Designing a minibinder against a bacterial ACT domain-containing protein

The target is a bacterial ACT domain-containing protein, or possibly one domain of it: MFVKQLSVFLENKTGRLNDVLSIISGNGINILSISIADTSEFGVLRMLCEDPAKAHELLKEHGITSKVNDVIVVSIPQAVGSLEKVVRSLEQNDINIQYVYGLSLDDEGASIAMKTDDLEKTLEVLKNENVKLYSQDDM

The starting design is a helical minibinder of 69 residues: GAEEERERRIRELSYEIGSPFLDYLENGKTKPDSEKEREETIAKIDDLIAILRDPGTIAVYRAVKKMAQ

Structure prediction before any mutation:
């Protein structure tokens, strides 16, 4: 039960991020969350959006390099220590969390997108935790 | 013309380099899995750098090349 994330290569050119957002929003695709990982040389935009396959094709048509990847989207109770407990469970199961970022869903919890080095095992561990897992159909 | 062909070639090489590079980054890797793939990637990066003019973009692909080695 994975969600499709769009990863976009941001070359060190002025305005590339604005170009990406304009293309996707201009074609009526809703953007749920973005995160930018930036280095001294380049950036990677990570995006959750409506219809990621269409977003990928639109970017390709405009010469913007992107890929669609699997991530886990989970809602965690907004009680103190809830996120720390989840992170601890994953680490105790030898799962490396590569990155996380937040998103807003219409629910009671704190929703995050998560990439790990073993997504299938992460799902198995999270099914035993007090969290809600989302699918692409939920986006 | 020649400038249009150069721009087309830049777009092709950028995609051929960038698409696998994103896969490697998302899986925690910066290198192709095989020596043959690595050699092909480096050759594409060299071809791209040879036709680029912007120093900032050239620096990006030099960094990508270093990570692929």
């Amino acid at each position: 039960m994975f969600v499709k994330q769009l990863s976009v290569f941001l070359e060190n050119k002025t305005g590339r991020l604005n170009d990406v957002l304009s293309i996707i929003s201009g074609n009526g695709i809703n953007i749920l969350s973005i995160s930018i990982a930036d280095t001294s040389e380049f950036g990677v935009l990570r995006m959750l959006c409506e219809d990621p396959a269409k977003a990928h094709e639109l970017l390709k048509e405009h010469g913007i390099t992107s890929k669609v990847n699997d991530v886990i989207v989970v809602s965690i109770p907004q009680a103190v220590g809830s996120l720390e407990k989840v992170v601890r469970s994953l680490e105790q199961n030898d799962i490396n969390i590569q990155y996380v970022y937040g998103l807003s869903l219409d629910d009671e919890g704190a929703s995050i997108a998560m990439k790990t080095d073993d997504l299938e095992k992460t799902l198995e561990v999270l099914k035993n935790e007090n969290v809600k897992l989302y699918s692409q159909d939920d986006m | 013309g020649a400038e249009e062909e150069r721009e087309r070639r830049i777009r092709e090489l950028s995609y051929e380099i960038g698409s696998p590079f994103l896969d490697y980054l998302e899986n925690g890797k910066t290198k192709p899995d095989s020596e043959k793939e690595r050699e092909e990637t480096i050759a594409k990066i060299d071809d791209l750098i040879a036709i680029l003019r912007d120093p900032g973009t050239i620096a990006v692909y030099r960094a990508v090349k270093k990570m692929a080695q």

The site is a set of target strands and their neighbouring loops. From the binder's first helix, L22 rests on target S7, V8, F9, V44, T65, S66 and K67, while F21 lies against target F9 and F42. Binder E26 forms a salt bridge with target R46 and hydrogen bonds with target S7 and Y99. The binder's third helix runs past the loops carrying target E11, E41 and F42.

Every structure and binding effect here is a computed prediction, presumably a sensible guess but never a measurement. Each variant is made from, and compared with, the best design so far, called the template.

1. Y61N lowers predicted affinity, so the starting design remains the template. Binder Y61, on the third helix, lies against target F9 and hydrogen bonds to target E11. Asparagine may be too short to do either, although the variant has no reliable modelled position in which to check this.

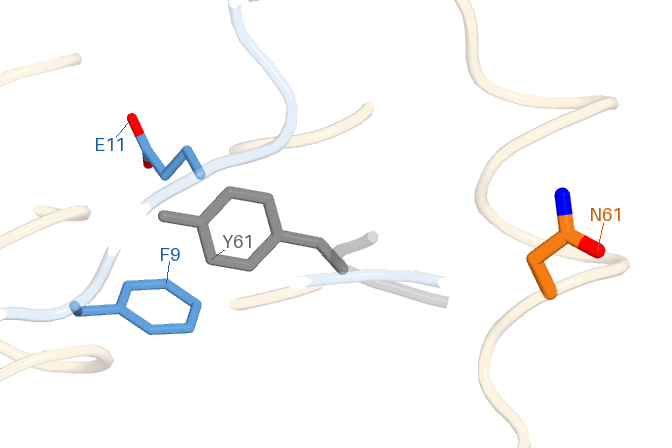
Y61N is overlaid on the template's pose, with the old side chain in gray, the new one in orange and target F9 and E11 in blue. Here and below, any dashes link polar atoms that lie close in one sampled model; a bond that most other predictions lack is treated as absent in the text.

2. With G18Q/A59K, predicted affinity rises sharply. Glycine on the first helix only grazes target T65, whereas Q18 rests on target F9 and T65 and hydrogen bonds to target E11 and T65. On the third helix, K59 merely brushes target E41. Nearby contacts shift too: binder Y15 moves from target K60 to T65, and binder V64 meets target F42. The glutamine looks like the main contributor, but neither edit is tested alone. Both enter the template.

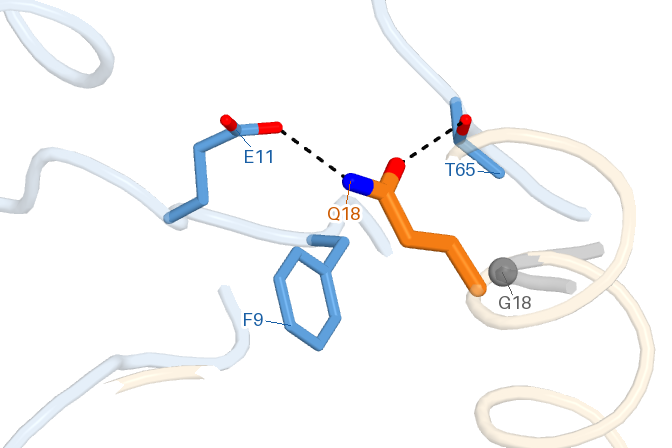
G18Q is shown with target F9, E11 and T65.

3. Q18Y is predicted to bind far worse, and glutamine stays. The variant cannot be placed on the target with any certainty. A bulky, rigid ring probably fits poorly where the flexible amide reaches target E11 and T65.

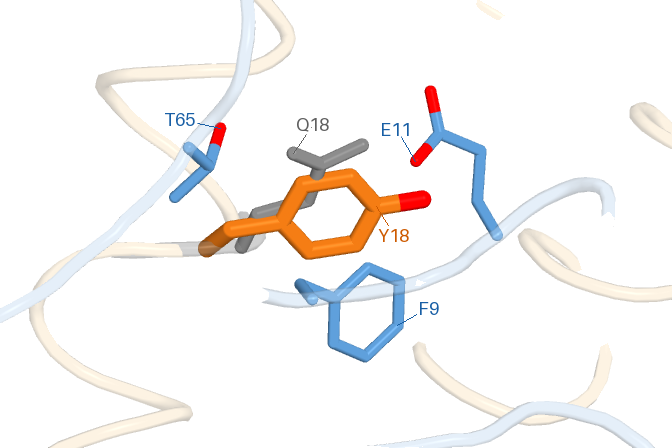
Q18Y appears beside target F9, E11 and T65.

4. F21E/D23E/E26Q makes the modelled interaction much weaker and is discarded. In the template, F21 touches target F9 and F42, D23 pairs with target K67, and E26 pairs with target R46. These first-helix edits put a charge against aromatic rings, lengthen one acid and neutralize another. The first and last seem the likeliest to hurt, but the variant has no dependable pose and the effects cannot be separated.

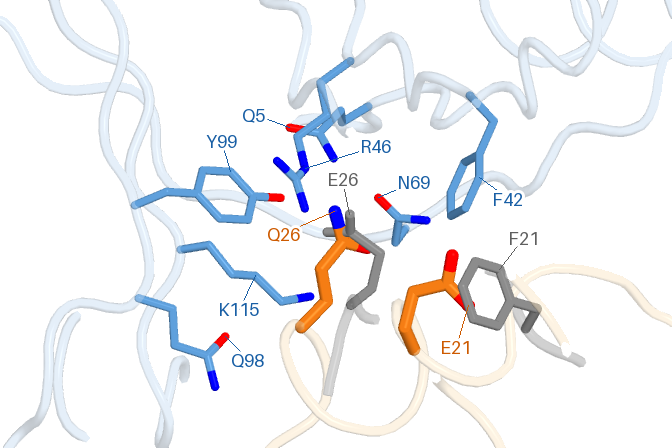
E26Q and F21E are overlaid on the template's pose, near target Q5, F42, R46 and Y99.

5. L25F increases predicted affinity by a large margin. Leucine at this first-helix position hardly reaches target V44, while phenylalanine settles against both A37 and V44 of the target. Binder E26 also gains close contact with target R46, and binder N27 adds a backbone hydrogen bond with target Q98. The larger ring seems to fill a hydrophobic space that leucine leaves open. F25 is carried forward.

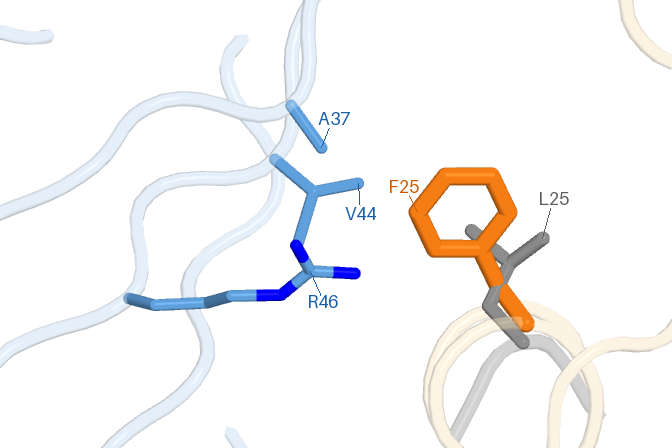
L25F is shown with target A37, V44 and R46.

6. Predicted affinity falls steeply with E26L/E39K, and the template is unchanged. Binder E26 hydrogen bonds to target Q5 and Y99 and pairs with target R46, but leucine retains only a contact with target N69. Binder position 39, on the second helix, has no lasting contact before or after. Losing the polar network at position 26 is therefore the more plausible cause.

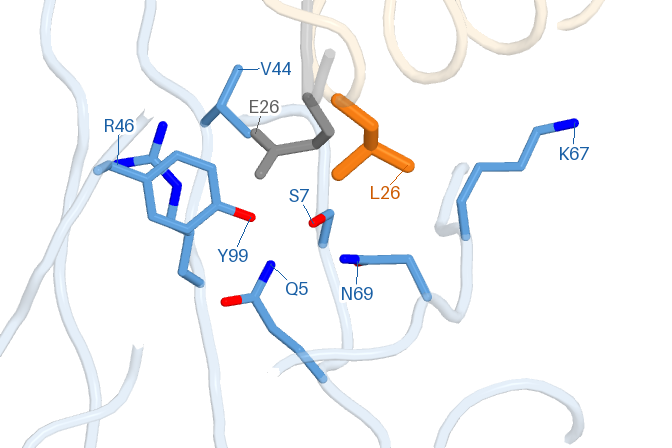
E26L is shown among target Q5, S7, R46, N69 and Y99.

7. L22S/E26K/Y61F is predicted to bind much worse and is dropped. No trustworthy pose emerges, so the old contacts are the only guide. Serine is too small to replace L22 across the target strands, lysine brings a positive charge toward target R46, and phenylalanine lacks the hydroxyl that Y61 offers target E11. Any of these could contribute.

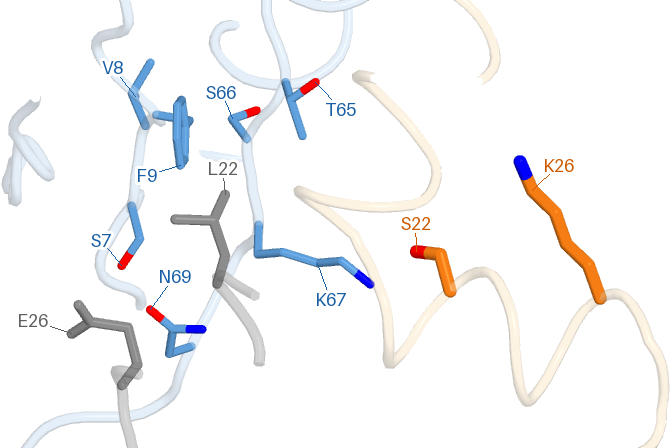
E26K and L22S are overlaid on the template's pose, near target S7, F9, T65, K67 and N69.

8. For Q18L/K59A/K66E, the modelled interaction gets far weaker, and none of the edits is kept. L18 still lies on target F9 and T65 but cannot make glutamine's hydrogen bonds to target E11 and T65. On the third helix, position 59 only skims target E41 either way, and position 66 stays clear of the target. This suggests that the polar tip of Q18 matters, though the binder's shift toward negative charge may also count.

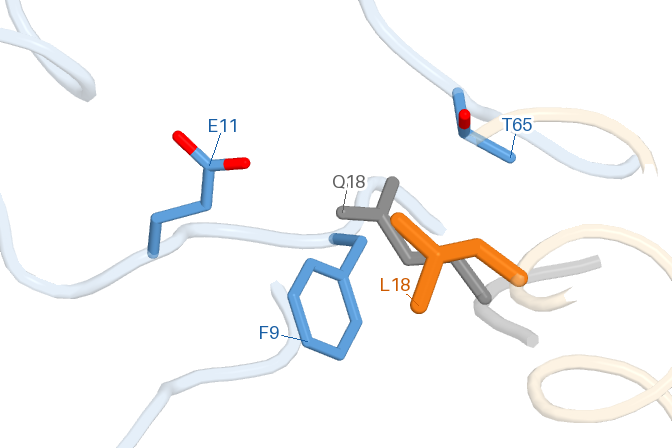
Q18L is shown with target F9, E11 and T65.

9. E26D leaves predicted affinity about the same, so the template keeps glutamate. The shorter aspartate preserves the hydrogen bonds to target Q5 and Y99 and forms its salt bridge with target K115 instead of R46. With positive partners available to either acid, this spot appears to tolerate a change in length.

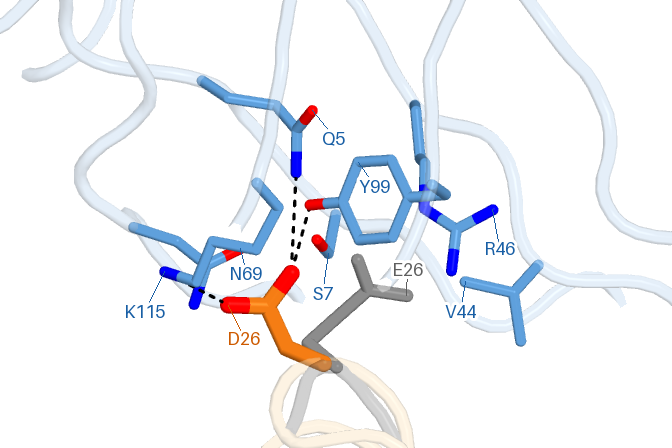
E26D is shown among target Q5, R46, N69, Y99 and K115.

10. V60Y/A63Y brings a large decrease in predicted affinity and is set aside. In the template, these small third-helix residues fit against target F9, E41 and F42. Y60 instead reaches target E11, N12 and the backbone of E41, while Y63 touches only target E41. Binder F21 and L22 both lose contact with target F9. Despite some new contacts, the added bulk seems to push the binder out of its seat.

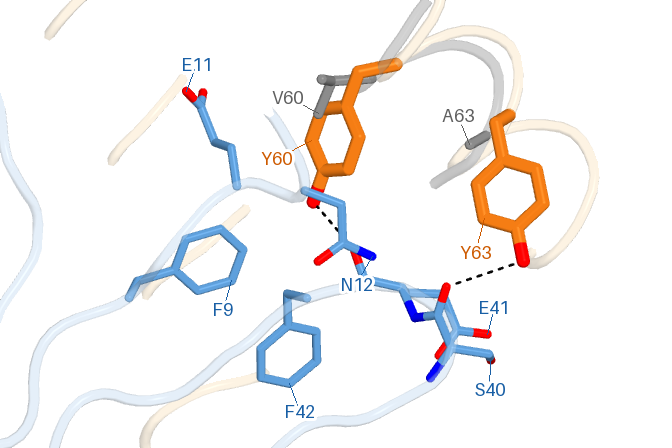
V60Y and A63Y are shown near target F9, E11, N12, E41 and F42, with the template overlaid on the variant's pose.

11. D23Q is predicted to bind about as well as the template, which retains D23. The salt bridge from this first-helix position to target K67 becomes a hydrogen bond, and binder S19 loses its own hydrogen bond to that lysine. A neutral polar partner apparently serves about as well as a charged one here.

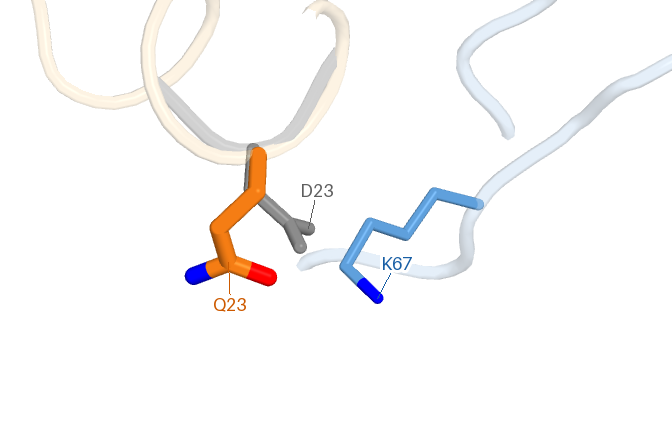
D23Q appears beside target K67.

12. With F25H/E26Q/Y61F, predicted affinity falls a long way, and the template stands. H25 touches target V44 but no longer A37. Q26 loses the salt bridge to target R46 and the hydrogen bonds to target Q5 and Y99, though it gains a backbone hydrogen bond with target K115. F61 lets go of target E11. Each edit roughly preserves shape while changing chemistry, so shape alone seems insufficient at one or more of these positions.

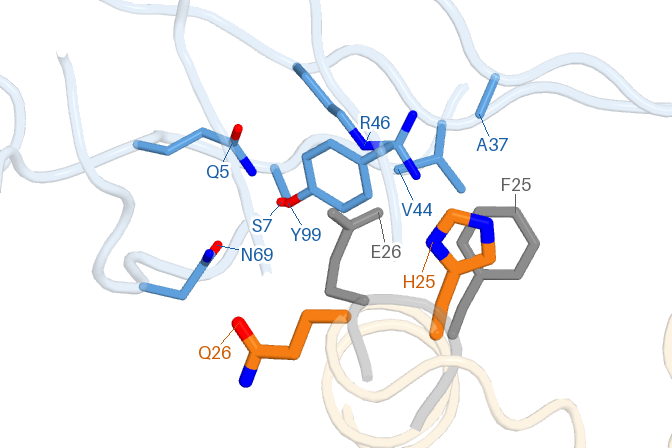
E26Q and F25H are shown with target Q5, A37, V44, R46 and Y99.

13. L22E greatly weakens the modelled interaction and is rejected. Binder L22 sits at the centre of the interface, against target F9, V44 and the residues around them. Glutamate would probably bury a charge in that largely nonpolar setting, which may explain why the variant finds no convincing position on the target.

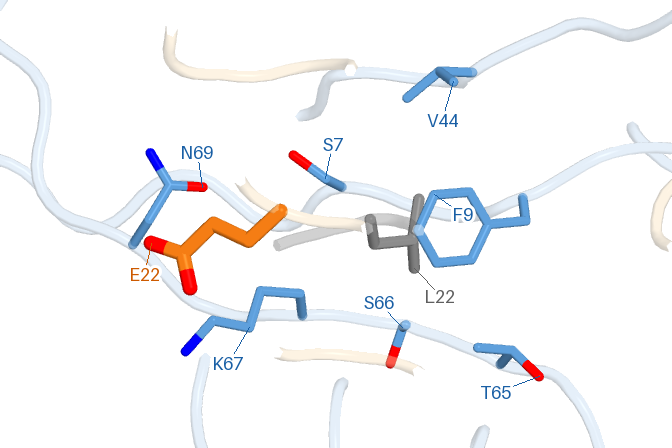
L22E is shown among target S7, F9, V44, T65 and K67.

14. Predicted affinity increases with E7L/S14R/I42L. Serine on the first helix scarcely meets target E11, whereas the longer R14 lies against it and forms a salt bridge, despite coming close to the like charge of target R16. Binder positions 7 and 42 have no stable target contact before or after. The arginine is the most visible explanation, but the leucines could act through the binder's own fold. All three edits join the template.

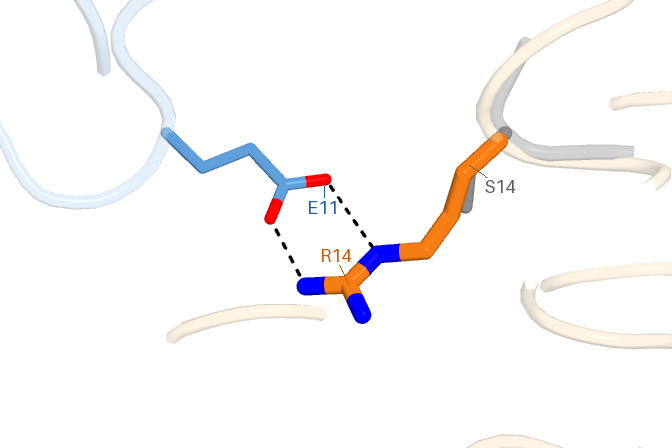
S14R appears beside target E11.

15. R8K/R14S/F25L is predicted to bind far worse and is not adopted. S14 gives up the salt bridge with target E11, and L25 leaves target A37 and only grazes V44. Binder position 8 remains off the interface. Binder N27 also loses its backbone hydrogen bond with target Q98, which arrived with F25. The result agrees with variants 5 and 14, without showing how much each reversal costs.

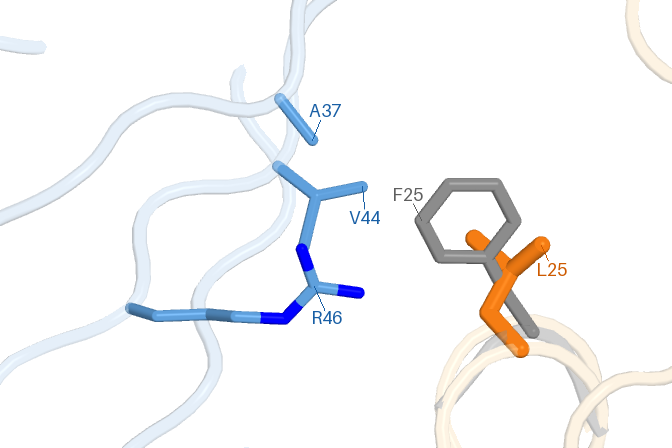
F25L is shown with target A37, V44 and R46.

16. F21H/A63K sharply decreases predicted affinity, leaving the template as it is. H21 still touches target F9 and F42, but its smaller, more polar ring is probably a poorer partner for them. Where A63 fits against target E41 and F42, K63 only brushes E41 and forms no salt bridge. Either edit, or both, could be responsible.

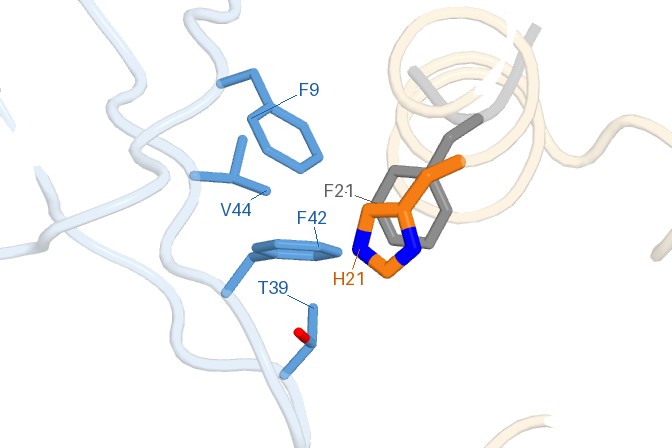
F21H is shown with target F9, T39, F42 and V44.

The best design overall is variant 14, which carries E7L/S14R/G18Q/L25F/I42L/A59K and is predicted to bind far better than the start, with a confidently modelled interface.

Its sequence is: GAEEERLRRIRELRYEIQSPFLDYFENGKTKPDSEKEREETLAKIDDLIAILRDPGTIKVYRAVKKMAQ

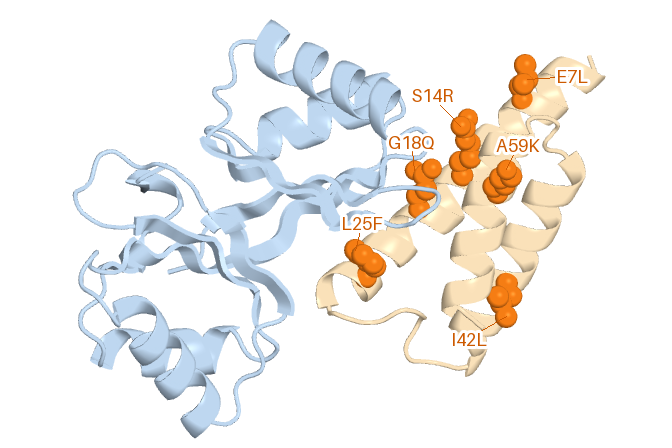
The whole final complex is shown with the target in pale blue, the binder in pale orange and the side chains that differ from the start as orange spheres.

Against this target, the predictions favor a first helix with a hydrophobic centre: leucine at binder position 22 across the strands, phenylalanine at 21 against target F9 and F42, and phenylalanine at 25 over target A37 and V44. Single edits support L22 and F25, while the case for F21 rests on combined edits.

Around that centre, they favor polar side chains matched to their neighbours. Binder Q18 hydrogen bonds to target E11 and T65, and binder R14 and Y61 also engage target E11. Binder position 26 suits either acid, within reach of target Q5, Y99 and either R46 or K115. Binder position 23 accepts aspartate or glutamine opposite target K67. On the third helix, small residues at 60 and 63 appear to fit best beside target E41 and F42.

The predictions argue against charged or polar residues in the hydrophobic centre, tyrosine at binder position 18 and asparagine at 61. With less certainty, because the edits come in groups, they also discourage leucine at binder position 18, losing the acid at 26 and adding bulk at 60 and 63.